# Variants of a nanobody designed against endoribonuclease YbeY

The target is YbeY from Pseudomonadota, a bacterial endoribonuclease involved in ribosomal RNA maturation.

Target sequence: MVSTDVQRAVDREQTPSDEQIECWIDAALASAQTDRAALTIRFVGESEMSSLNQQFRGRSGPTNVLSFPFEAPDGVPEVEHEMGDIVVCAPLVASEANDQGKTEAAHCAHLIVHGVLHLQGYDHTDERAAQEMESLEIKILAGLGITNPYLLETA

Starting nanobody: QVQLQESGGGLVQAGGSLRLSCTTSGFTSGFIRDSWFRQAPGEEREFVGAIRWISGKTDYADSVKGRFTISRDNAKNTFYLQMNSLKTEDTAVYYCAKLKLQFYDSGYHQYEYWGQGTQVTVSS

Modelled complex:
Amino acid sequence: MVSTDVQRAVDREQTPSDEQIECWIDAALASAQTDRAALTIRFVGESEMSSLNQQFRGRSGPTNVLSFPFEAPDGVPEVEHEMGDIVVCAPLVASEANDQGKTEAAHCAHLIVHGVLHLQGYDHTDERAAQEMESLEIKILAGLGITNPYLLETA
Amino acid sequence: QVQLQESGGGLVQAGGSLRLSCTTSGFTSGFIRDSWFRQAPGEEREFVGAIRWISGKTDYADSVKGRFTISRDNAKNTFYLQMNSLKTEDTAVYYCAKLKLQFYDSGYHQYEYWGQGTQVTVSS
Repeated sequence: MVSTDVQRAVDREQTPSDEQIECWIDAALASAQTDRAALTIRFVGESEMSSLNQQFRGRSGPTNVLSFPFEAPDGVPEVEHEMGDIVVCAPLVASEANDQGKTEAAHCAHLIVHGVLHLQGYDHTDERAAQEMESLEIKILAGLGITNPYLLETA
Repeated sequence: QVQLQESGGGLVQAGGSLRLSCTTSGFTSGFIRDSWFRQAPGEEREFVGAIRWISGKTDYADSVKGRFTISRDNAKNTFYLQMNSLKTEDTAVYYCAKLKLQFYDSGYHQYEYWGQGTQVTVSS
């Protein structure tokens, strides 16, 4: 059972539907072989994202997505399997989608799948890890009907 | 130096209420989760509840759901545990804790800070 909490600090029309978000998260978790997961997706504007980016990364300005992993602390039952929080900058998703010639939905799906894989412990610390994560992203997105996001941006 | 201090513990009759406070001093940036734990004599420390900094989402142990509520006052660097409908089984030392997430190039570290504890005693 996957539990997703969607929070909006921006207008709902600037974000995908709850149904779309849940679909993308379910697809990203399908390979994890977990019976339970819980996470939060929070959509924010540029001001809140800039604050978070500075506070947690020491970088100025907004970024498109931040993932905040949450490991179960010692002595806490894993009843809910809390994975962490993903924060998405809705205006930046929109502008990047336009710049890349994608729909906002396709770009947001990629960013959410990417964030969910990071919460599962995937990373790109070396060439093999990066290729494994990207291959899985491509596979998940293909199952959602979304074209490979890495073909056009590498040019 | 980050320091956490609980207050508000004491003796209360079953069915009564208490509100615990946890105040943070020192540098307070980078925290992602504020939690309450408790430890009864002769038992392991157990999770009571938590609130997440970014989302505001709260989680509670089954034994306290519906009776305990966590809230925050960011202006005071303080978070709270409101305990209602107290039972003798709630008697314990209550600890607050905060989880810090510190990012580096390709990963993160988690650090947990603990208060010294405050006694809650529920009499029948």

The site on YbeY includes Q55, F56 and R57 in a helix, F68 in a strand, and a loop carrying F70, E71 and P73. The target's D5, E82 and D85 add negative charge. Residues are numbered sequentially along each chain, without an antibody numbering scheme. All structures and binding outcomes here come from computation rather than measurement.

Step 1. Changing F to L at position 103, in CDR3, is predicted to strengthen binding greatly. Both side chains pack against the target's F56, R57 and F68, but leucine also makes a backbone-to-backbone hydrogen bond with F56. Nearby, binder L101 reaches target F56, and binder D105 gains salt bridges with target R57 and R59. The smaller side chain may let the loop settle closer. This variant becomes the running best.

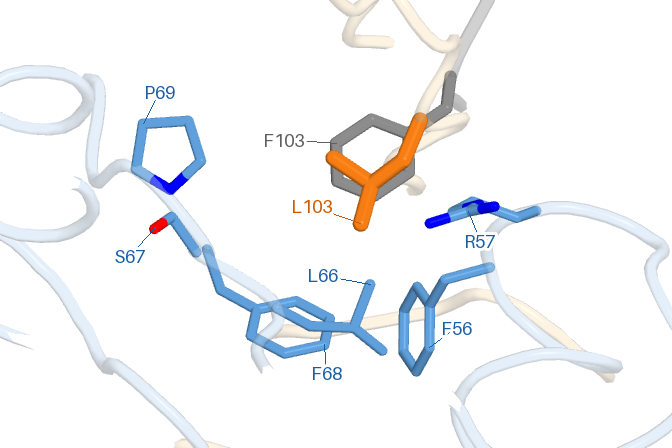
F to L at position 103, with the old side chain gray, the new one orange, and target residues including F56, R57 and F68 blue. Each close-up shows one of several predicted models, with close polar atoms joined by dashes; only those that persist from model to model count as bonds in the text.

Step 2. With Y to L at position 108, in CDR3, predicted affinity falls sharply. Tyrosine rests against the target's P69, whereas the leucine variant cannot be placed reliably on YbeY. Aromatic rings often stack well on proline, which may be what leucine lacks. Tyrosine stays.

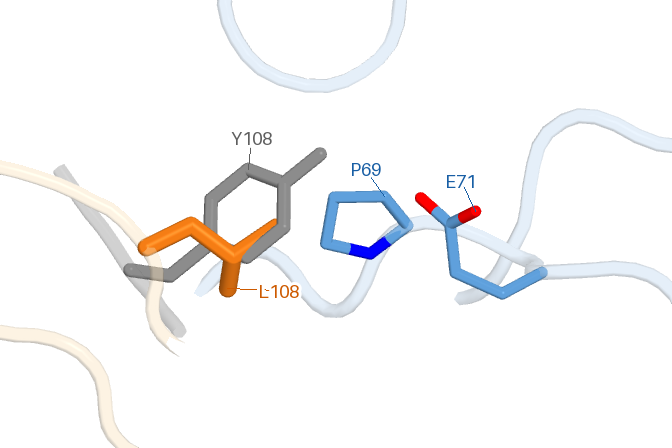
Y to L at position 108, beside target P69 and E71.

Step 3. Changing L to W at position 103 makes the nanobody far less likely to bind, by the model. Leucine sits against the target's F56, R57 and F68, but tryptophan yields no dependable binding arrangement. Its double ring is probably too bulky for this space, and the edit is dropped.

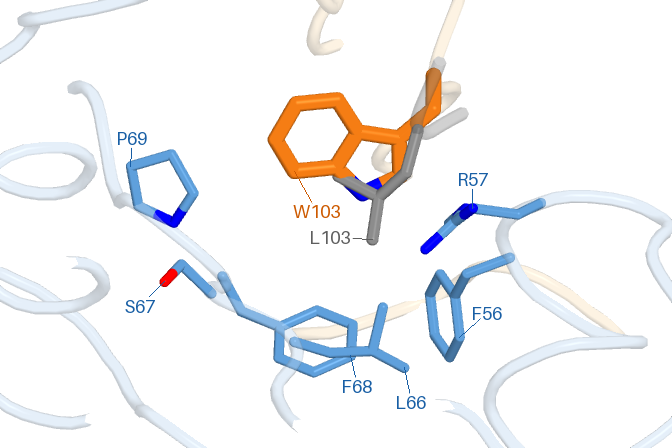
L to W at position 103, among target F56, R57 and F68.

Step 4. With W to F at position 53, in CDR2, predicted affinity rises. Tryptophan has no consistent partner, while phenylalanine packs against the target's F56, and the neighboring binder I54 gains contact with target D85. The smaller ring appears to fit better beside the helix. The edit joins the running best.

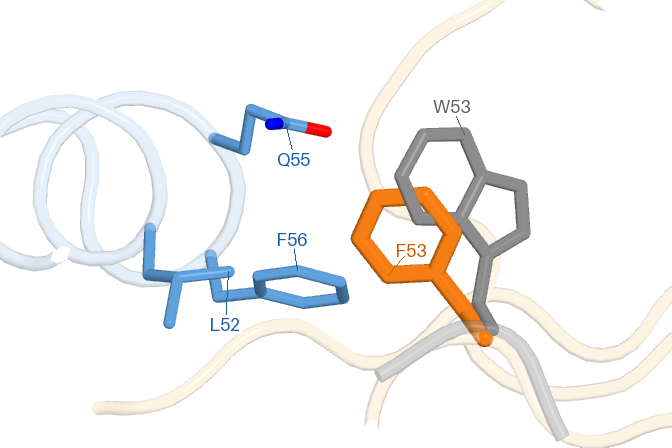
W to F at position 53, with target L52, Q55 and F56.

Step 5. Changing F to Y at position 31, in CDR1, leaves predicted affinity about the same. Either ring only grazes the target's F56, so the added hydroxyl probably has little to act on. A few contacts change elsewhere without net benefit, and the running best keeps phenylalanine.

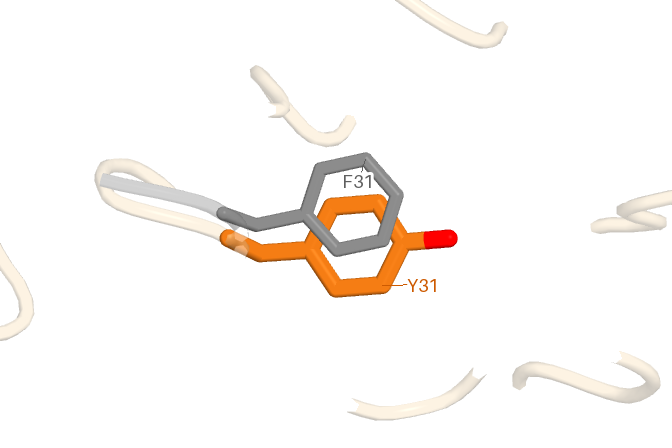
F to Y at position 31, with no target residue near enough to draw.

Step 6. The CDR2 edit S to G at position 55 is predicted to weaken binding greatly. Serine makes a backbone hydrogen bond to the target's Q7 and lies against T40, while glycine merely brushes Q7. The nanobody shifts, and its R33 and F47 lose contacts with the target loop at E71, P73 and V76. Lost packing and extra flexibility may both contribute. Serine is retained.

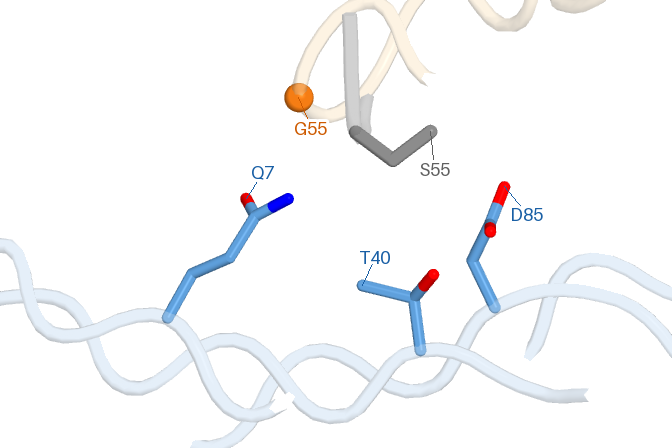
S to G at position 55, near target Q7, T40 and D85.

Step 7. With Q to R at position 102, in CDR3, the nanobody is less likely to bind, by the model. Glutamine makes only glancing contact with the target's F56, and arginine skims F56, R57 and G58. These light contacts do not explain the decline. The running best is unchanged.

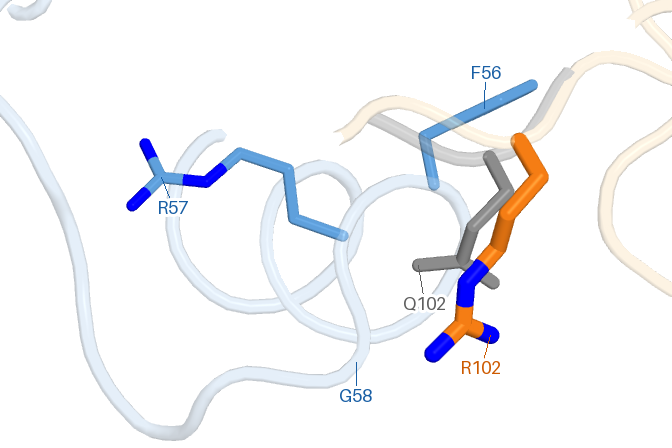
Q to R at position 102, beside target F56, R57 and G58.

Step 8. Changing K to N at position 57, in CDR2, leaves predicted affinity essentially level. Lysine forms a salt bridge with the target's D5 and a hydrogen bond to T40, whereas asparagine hydrogen-bonds to D5. A neutral polar contact seems to suffice, but it brings no advantage and lysine stays.

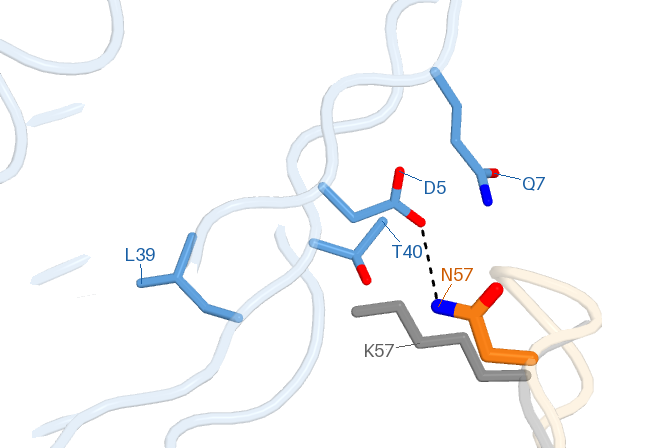
K to N at position 57, with target D5, Q7 and T40.

Step 9. With F to I at position 53, predicted affinity falls steeply. Isoleucine loses the packing against target F56 and finds no stable replacement. Binder I54 also leaves target D85, while binder R33 and F47 change partners. A shorter, branched side chain probably cannot reach the surface that the phenyl ring covers. The edit is discarded.

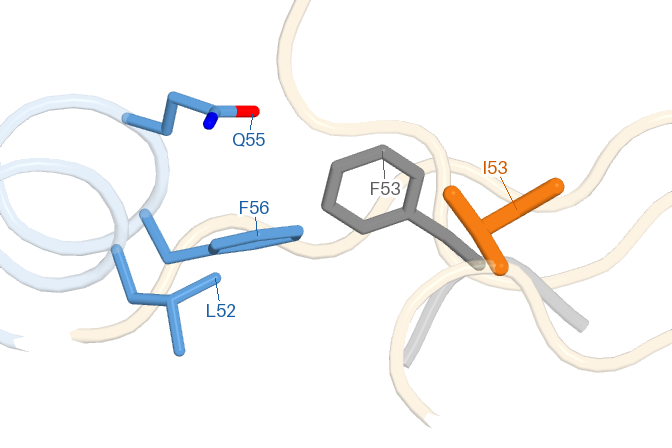
F to I at position 53, shown with target L52, Q55 and F56.

Step 10. Changing S to Y at position 55 is predicted to weaken binding. Tyrosine spreads across the target's Q7, T40, R42 and D85, but the backbone hydrogen bond to Q7 disappears. Elsewhere, binder E112 comes close to the like-charged target D74. Broader packing apparently fails to offset these changes, so serine remains.

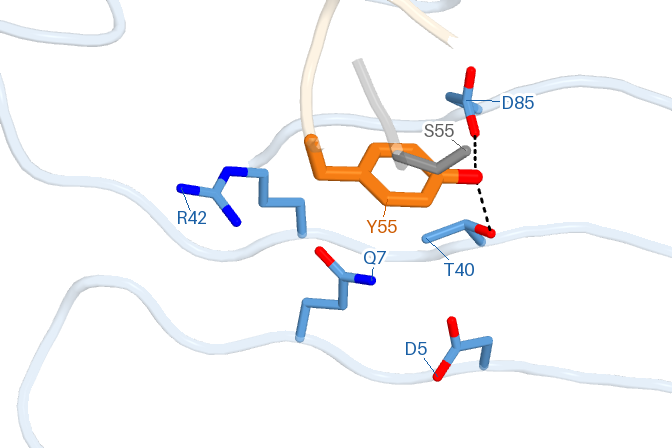
S to Y at position 55, among target Q7, T40, R42 and D85.

Step 11. The CDR3 edit E to W at position 112 makes the nanobody more likely to bind, by the model. Glutamate has no lasting contact, whereas tryptophan packs against the target's F70 and P73 and hydrogen-bonds to the backbone of E71. The indole plausibly suits this loop by offering both a broad nonpolar face and a hydrogen bond donor. Binder R33 gives up target E71 and P73 and gains a salt bridge with E82. This edit is carried forward.

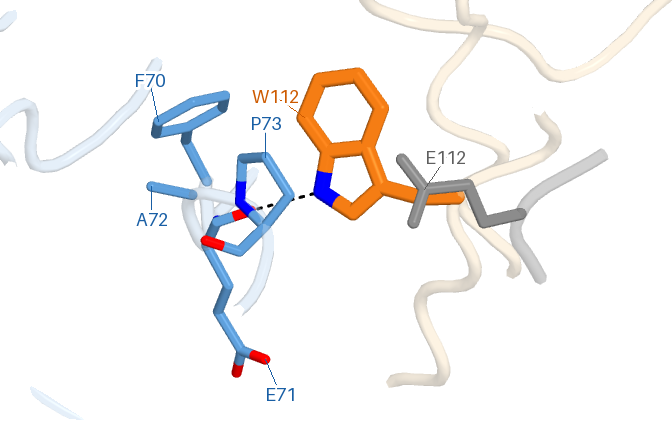
E to W at position 112, alongside target F70, E71, A72 and P73.

Step 12. Changing R to P at position 33, in CDR1, is predicted to weaken binding severely. Arginine lies against the target's F70 and forms salt bridges with E82 and D85; with proline, no trustworthy placement emerges. Proline removes both charge and reach and may distort the backbone, effects that this step cannot separate. Arginine stays.

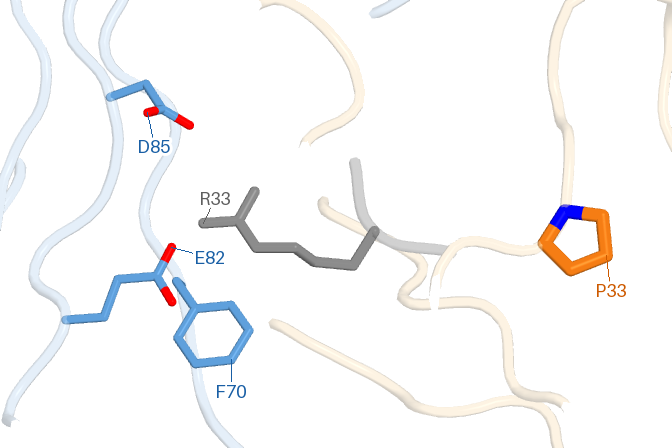
R to P at position 33, with the variant overlaid on the earlier design's pose beside target F70, E82 and D85.

Step 13. With Q to K at position 102, the nanobody is about as likely to bind as before, by the model. In the running best, glutamine now hydrogen-bonds to the backbone of target F56, a residue that lysine scarcely contacts. That bond appears dispensable, and positive charge alone seems an unlikely explanation for step 7. Glutamine is kept.

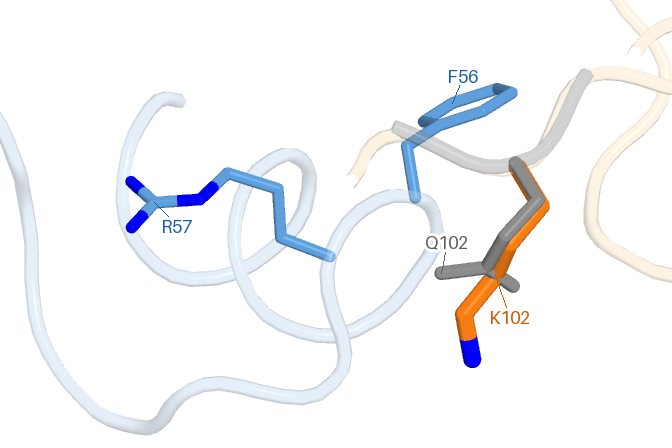
Q to K at position 102, near target F56 and R57.

Step 14. Changing S to G at position 29, in CDR1, has little effect on predicted affinity. Serine's packing against the target's Q55 dwindles to a faint touch, suggesting that this contact contributes little. The running best keeps serine.

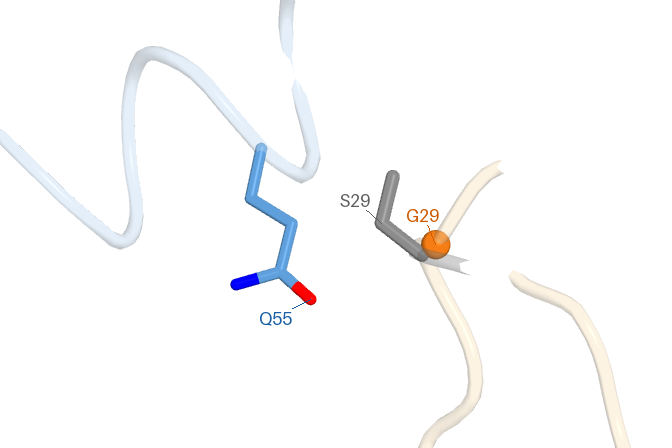
S to G at position 29, next to target Q55.

Step 15. With L to D at position 103, predicted affinity falls by a wide margin. Aspartate loses the packing against target F56, R57 and F68 and the backbone hydrogen bond with F56. Binder L101, Q102 and S106 lose contacts too, and gains elsewhere do not compensate. Although target R57 is positive, burying a carboxylate beside the aromatic rings is probably costly. Leucine stays.

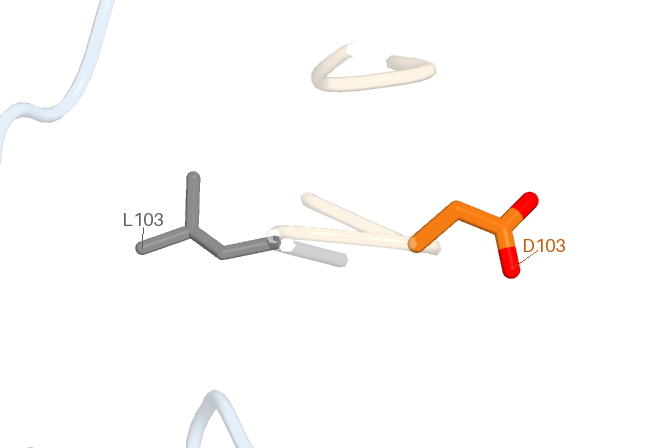
L to D at position 103, with the old binder overlaid on the new pose and no target residue within drawing range.

The best design overall comes from step 11 and combines F to L at position 103, W to F at position 53 and E to W at position 112. By the model, it is far more likely to bind than the starting nanobody, and its interface is predicted with confidence.

Final sequence: QVQLQESGGGLVQAGGSLRLSCTTSGFTSGFIRDSWFRQAPGEEREFVGAIRFISGKTDYADSVKGRFTISRDNAKNTFYLQMNSLKTEDTAVYYCAKLKLQLYDSGYHQYWYWGQGTQVTVSS

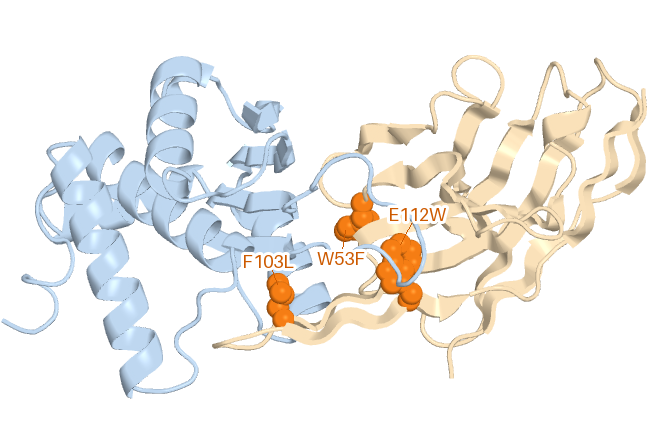
The whole final complex, with the target pale blue, the binder pale orange, and side chains that differ from the start as orange spheres.

Against YbeY, the predictions favor nonpolar side chains sized to each patch: leucine at binder position 103 against target F56, R57 and F68, phenylalanine at 53 against target F56, and tryptophan at 112 against target F70 and P73. They also favor keeping tyrosine at 108 on target P69, arginine at 33 paired with target E82 and D85, and a small serine at 55 beside target Q7. Binder positions 29, 31 and 57 tolerate the edits tried, and 102 accepts lysine better than arginine. The choices to avoid, on these predictions, are aromatic bulk or aspartate at 103, tryptophan or isoleucine at 53, glycine or tyrosine at 55, leucine at 108 and proline at 33.